Target, a DUF6438 domain-containing protein: MKKASIILMVLFFGCKAAQVNTEDARVVYMKKTPCMGTCPNYDISIFSNGNVVLNAREHVGMEGTFNAKLTDDQFASLMEAFESNDFFSYRDSYKSNKTDLPTTTISFKQDGEEKTIVDYDGAPQSLKDLEQKVDDLLELLDWKPVK

Starting antibody Fv, numbered sequentially along each chain: VH: QVQLQQSGAELVKPGASVKLSCKASGYNVDYYYMYWVKQRPGQGLEWIGEIFFGNGGTNFNEKFKSKATLTVDKSSSTAYMQLSSLTSEDSAVYYCTRLGNSGYWGQGTLVTVSA VL: DIQMTQSPASLSVSVGETVTITCRASENISEVLAWYQQKQGKSPQLLVYAADLLADGVPSRFSGSGSGTQYSLKINSLQSEDFGSYYCQHDLFDPVTFGGGTKLEIK

Here is the predicted structure of the unmutated complex.
């Protein structure tokens, strides 16, 4: 009977695939969309090794794709902010019937779990402060263009 | 692992009511909306309404406001939808779904309204 | 109510082709838009959320784009498992509405 061969083949496949993908993982993401005025329009991705990718579209003071790197202290401070605010306890969306506001989409990944919050209007101040902490990186980091 | 398990198919008479269930597992239900969606055979998707597990707050598509009642039982992590005054127009598959970065859907519950 | 006008309603294509499905919202939905795939007899499955974010496990041949009122789903190098129905959906204003669907068929 060949049951053992089938079981072993499945286990080897799963184990090998998991080991190959141990590099950078995106741990924080934020996107801001256009509004009726001059709202910043960009997305930013922050990876577990401290690498940052910015796609700047409008009203950011730069345009295109950029790289930067968080210091260990900056990365730790950012992770602590997401953790201390208990990010996973927020609602998954905050919305209203107001028109032409920007949307902030913000994600955090911890311990294999990822939550994305769509914030259009009415989020608690603690979430707005966290979004601002991510937004502040645009002014704090040394951005280098990507070709 | 997130899973939404819906109750089994229903065969009901016109004028009756039916209560459908959706048991959620693999996440903390208190922080998420549960949405209900109708799909008649060969037709598209239609939003019925939503309920927030954390406080039981609801929003409805006006078309379904007198048709559907949404409730939750936090202790069992189960959402319910009661459909009342059933007609043949209510014959459809009904889905519970969690929207967000994952978009998990229940397997659907077929409701057949037959004289 | 936000009307989601999806086009085309149906499309007959061959494996290996590139497909673009469009979705127009009657008002600005600020990229709070999802794309779903539904195979015959199955529940919908999320492909794209927030207009351009790919859901976990979705092949990279799928991509979403758009802003404001105009959105698209693109499928590069179509595979046999991609045939089925596709729906766009906004979740910004009540009521939540879906596009009318696009049935993608083998030529």

All structures and effects here come from a prediction model, and real binding may differ.

VH Y33N replaces a CDR-H1 tyrosine that only grazes target R91, D92 and S93. Predicted effect on affinity: beneficial. N33 makes no lasting contact, but VH Y32 gains a hydrogen bond to target K115 and VH N101 one to the target D92 backbone, while VH E50 loses its salt bridge to target K95. Removing the ring may let neighboring residues settle closer. This mutant becomes the incumbent.

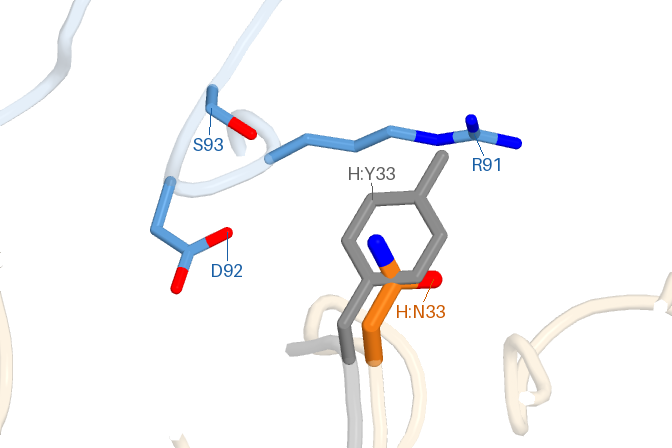
VH Y33N, with the old side chain in gray, the new one in orange, and target R91, D92 and S93 in blue. Here and below, any dashes link polar atoms that lie close in one sampled model; the text goes by what most predictions agree on, which may be fewer bonds.

VL E31S changes a CDR-L1 glutamate that forms a salt bridge with target K31 and rests against target T33. For this mutant, modelled association is disfavored relative to the incumbent. Serine only skims both residues, and the lost charge pair is the likely cost.

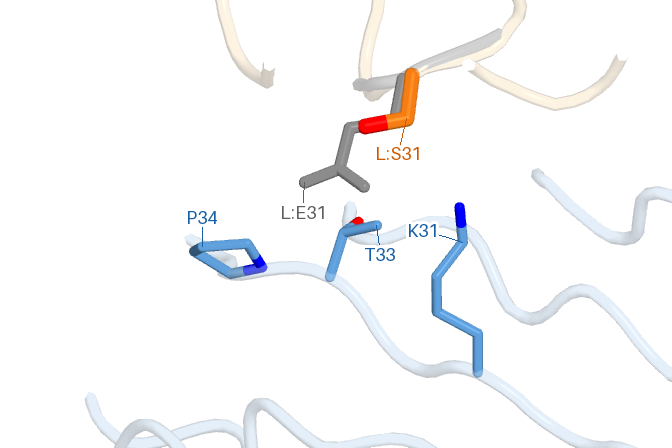
VL E31S beside target K31, T33 and P34.

VH F52Y/VL D91Y alters a CDR-H2 ring lying against target R91 and a CDR-L3 aspartate paired with target K95. Binding is predicted to be preserved. VH Y52 keeps its contact, while VL Y91 hardly reaches target K95 and V118. VH E50 and VL D94 pick up salt bridges to that lysine, which may compensate, though hydrogen bonds lapse elsewhere. The incumbent stays.

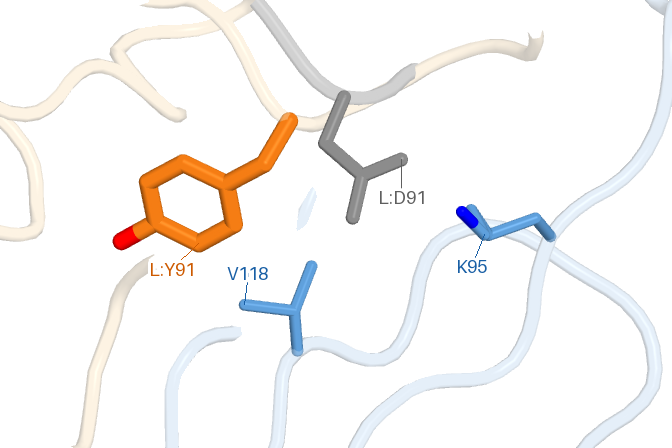
VL D91Y beside target K95 and V118.

VH Y31S/VL S30F changes a CDR-H1 tyrosine resting on target S89 and a CDR-L1 serine that hydrogen-bonds to target T33, T103 and the L101 backbone. Expected effect on affinity: strongly detrimental. No reliable binding orientation emerges, so new contacts cannot be read. Phenylalanine lacks the hydroxyl and may crowd this polar site, but its effect cannot be separated from that of VH Y31S.

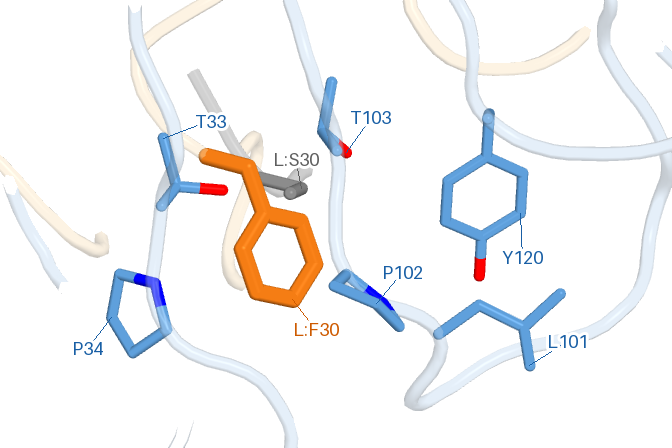
VL S30F among target T33, P34, L101, P102, T103 and Y120.

VL L53M/P95T replaces a CDR-L2 leucine touching target Y29 and a CDR-L3 proline with no regular target contact. For this mutant, predicted association is less favorable than the incumbent's. M53 still meets target Y29, and T95 stays unengaged. Elsewhere, VH N101 loses its bond to the target D92 backbone and VL F93 leaves target T99, while other polar contacts form. These exchanges offer no clear explanation.

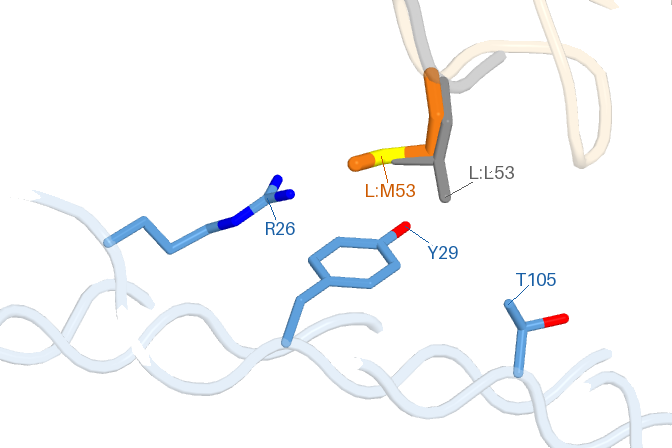
VL L53M near target R26, Y29 and T105.

VH Y31E/VL V32D puts acids in place of the tyrosine on target S89 and a CDR-L1 valine nestled against target T103 and V118. Computed binding is severely impaired. VH E31 only brushes target S89, Y90 and R91, and VL D32 holds no contact. Both sites lose packing without gaining a salt bridge, so either or both could be responsible.

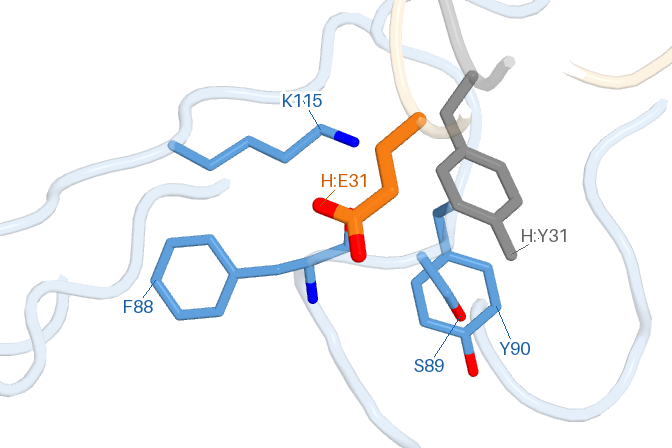
VH Y31E near target F88, S89, Y90 and K115.

VL A50K/L53I changes CDR-L2, where the alanine backbone hydrogen-bonds to target K31 and the leucine contacts target Y29. Predicted effect on affinity: strongly detrimental. The modelled complex is too uncertain to assign contacts. A long, positive side chain beside target K31 could bring crowding and repulsion, although the branched isoleucine may also contribute.

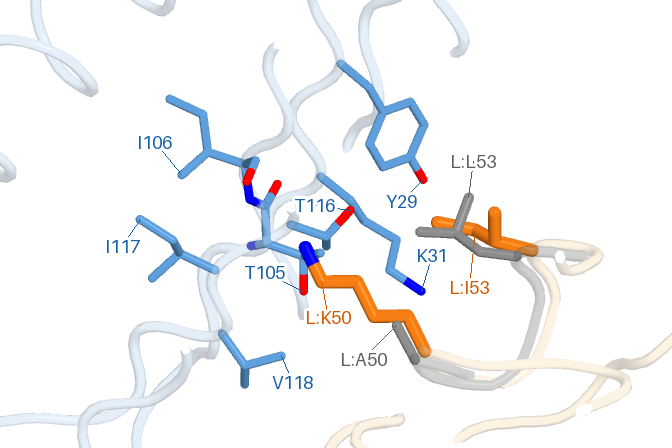
VL A50K/L53I laid onto the earlier design's pose, with target Y29, K31, T105, T116 and V118.

VL N28F/F93M replaces a CDR-L1 asparagine hydrogen-bonded to target D100 and a CDR-L3 ring spanning target N97, T99 and Y120. For this mutant, association is expected to be disfavored relative to the incumbent. F28 lies against target C35 and D100 without the hydrogen bond, and M93 retains only target N97. These losses may outweigh new salt bridges from VH E50 and VL D94 to target K95.

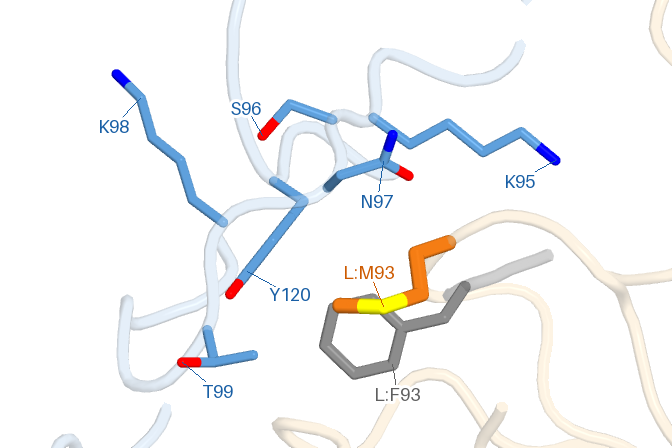
VL F93M beside target K95 through T99 and Y120.

VH Y32G/N55M changes a CDR-H1 tyrosine that presses on target D92 and K115, hydrogen-bonding to the latter, and a CDR-H2 asparagine without a stable contact. Predicted binding is greatly impaired. G32 scarcely meets target D92, and M55 finds no partner. Loss of the ring is the likelier cause, though it is not isolated, and a new salt bridge from VH R98 to target D92 appears unable to compensate.

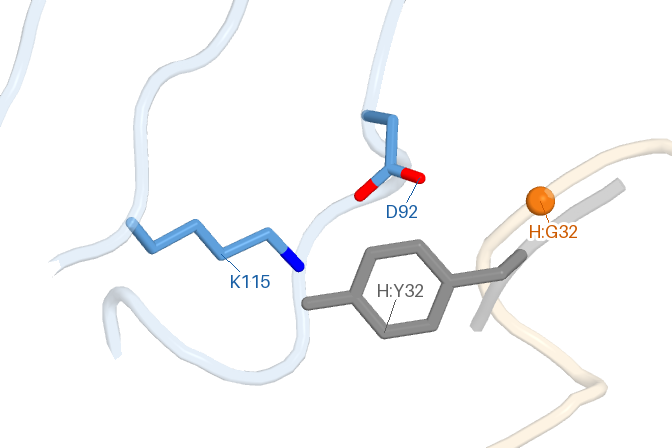
VH Y32G beside target D92 and K115.

VH Y31K, on its own, replaces the tyrosine resting on target S89. Modelled effect on affinity: detrimental. The lysine still reaches that serine, but VH N101 loses its hydrogen bond to the target D92 backbone. A rigid ring may seat the VH loops better than a flexible, charged chain, which would also fit the serine and glutamate mutants.

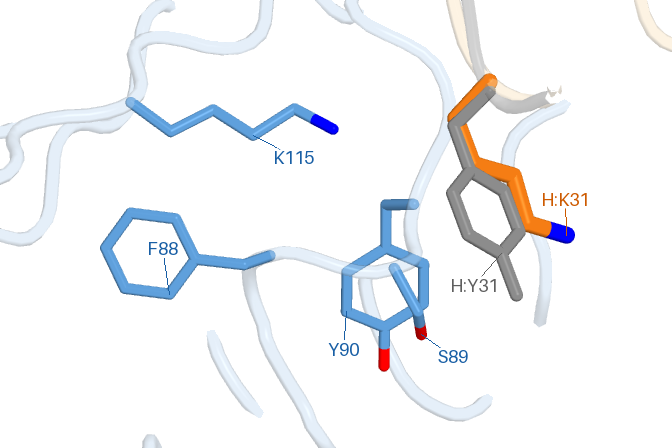
VH Y31K near target F88, S89, Y90 and K115.

VH F52L exchanges the ring against target R91 for a smaller aliphatic group. For this mutant, computed association is disfavored relative to the incumbent. L52 loses the arginine. VH Y32 and N101 lose hydrogen bonds and VL Y49 leaves target T116, although VH Y31 and VL D94 gain contacts. In this pose, a flat ring against the arginine may steady the interface, consistent with the tolerated tyrosine.

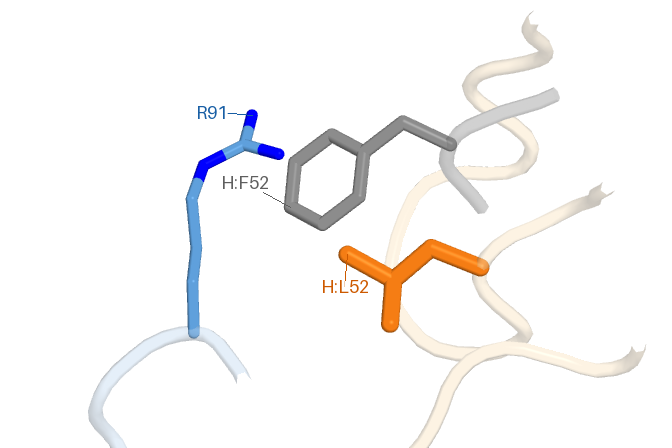
VH F52L beside target R91.

VL Y49T/L92H changes a framework tyrosine lying on target T116 and a CDR-L3 leucine against target Y120. Binding is predicted to improve. T49 has no persistent contact, H92 stays on target Y120, and the pose shifts. VH Y31 moves from target S89 to F88 and bonds through its backbone to target K115. VH Y32 leaves target D92 and switches its hydrogen bond from target K115 to E113. The gain may come from this reseating, but neither mutation can be credited alone. Both are carried into the new incumbent.

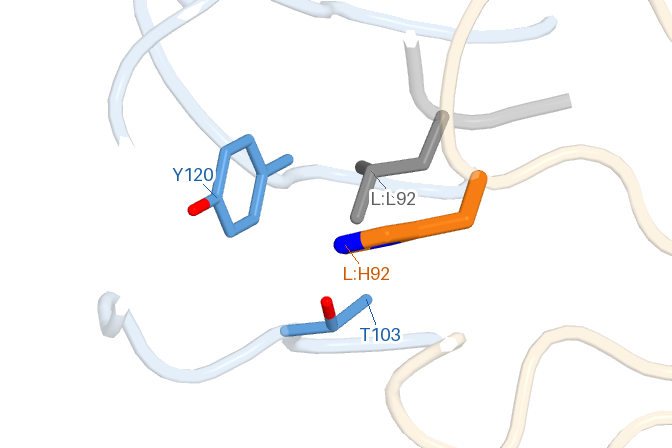
VL L92H beside target T103 and Y120.

VH F52I replaces the phenylalanine, which still leans on target R91. Effect on affinity: none expected. I52 makes only glancing contact with the arginine, while VH Y35 gains a hydrogen bond to target D92. That bond or the shifted pose may explain why the ring is dispensable here, unlike in the leucine mutant. The incumbent is retained.

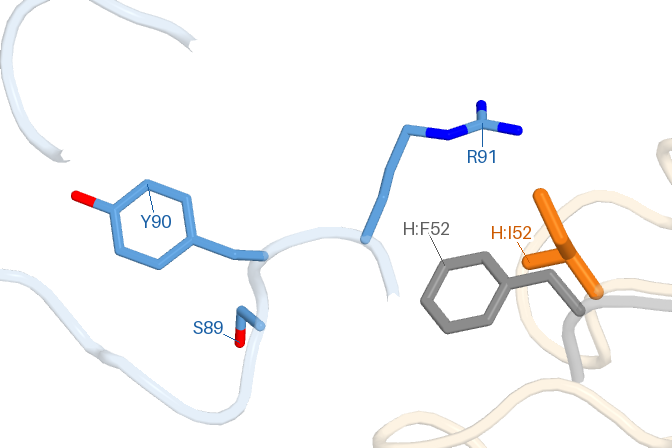
VH F52I near target S89, Y90 and R91.

VH Y27R/VL L53D changes a CDR-H1 tyrosine just reaching target E113 and the leucine now against target R26 and Y29. For this mutant, predicted association is on par with the incumbent. VH R27 forms a salt bridge with target D111, and VL D53 forms one with target R26 while keeping Y29. VH N28 gains contacts too, but VH Y32 lets go of target E114 and K115, plausibly cancelling the benefit. The mutations are not kept.

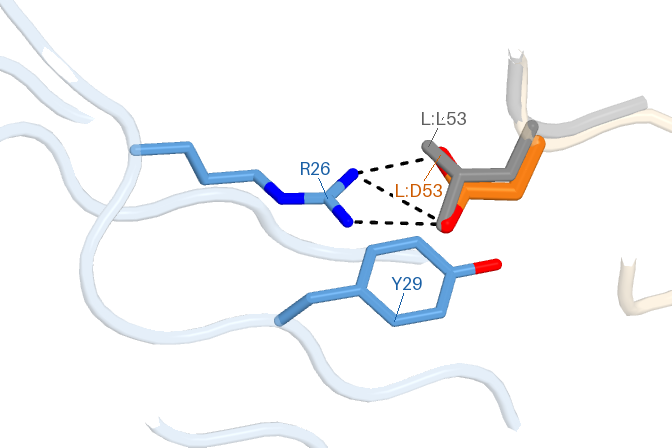
VL L53D beside target R26 and Y29.

The best design overall carries VH Y33N and VL Y49T/L92H and is predicted to bind far better than the start: VH: QVQLQQSGAELVKPGASVKLSCKASGYNVDYYNMYWVKQRPGQGLEWIGEIFFGNGGTNFNEKFKSKATLTVDKSSSTAYMQLSSLTSEDSAVYYCTRLGNSGYWGQGTLVTVSA VL: DIQMTQSPASLSVSVGETVTITCRASENISEVLAWYQQKQGKSPQLLVTAADLLADGVPSRFSGSGSGTQYSLKINSLQSEDFGSYYCQHDHFDPVTFGGGTKLEIK

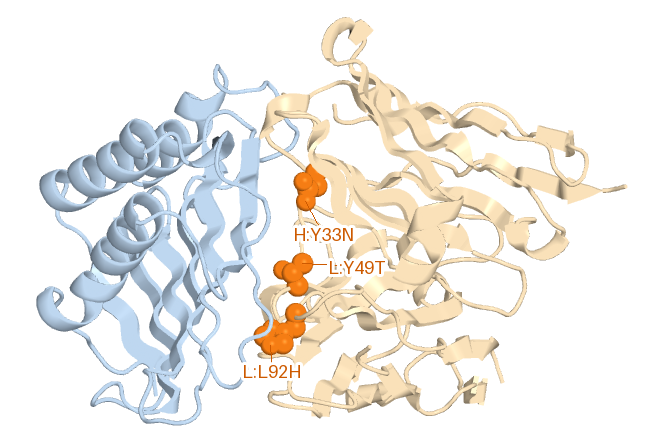
The final complex, with the target in pale blue, the binder in pale orange, and side chains that differ from the start as orange spheres.

On VL, the predictions favor acids facing the target's lysines: E31 and D52 at target K31, and D91 and D94 at target K95. VL E31 has the most direct support, whereas VL D91 seems replaceable when nearby acids take over. Compact residues appear to suit the surface around target K31, T33 and T103, with a hydroxyl at VL S30 and small nonpolar groups at VL V32 and A50. The rings of VL H92 and F93 cover target Y120.

On VH, the predictions favor aromatics at Y31 and Y32, against target F88 and the E113 to K115 strand, followed by the smaller N33, with N101 hydrogen-bonding to target D92 and T116. VH F52 suits target R91, though isoleucine is tolerated once VL T49 and H92 are in place, a pair supported only together.

The predictions argue against removing the VL E31 charge or the VH Y31 ring. Less certainly, since the evidence comes from paired mutations, they also discourage bulk at VL 30, charge at VL 32 or 50, and loss of the rings at VH 32 or VL 93. Extra salt bridges bring no predicted gain in these mutants when existing packing and hydrogen bonds are lost in exchange.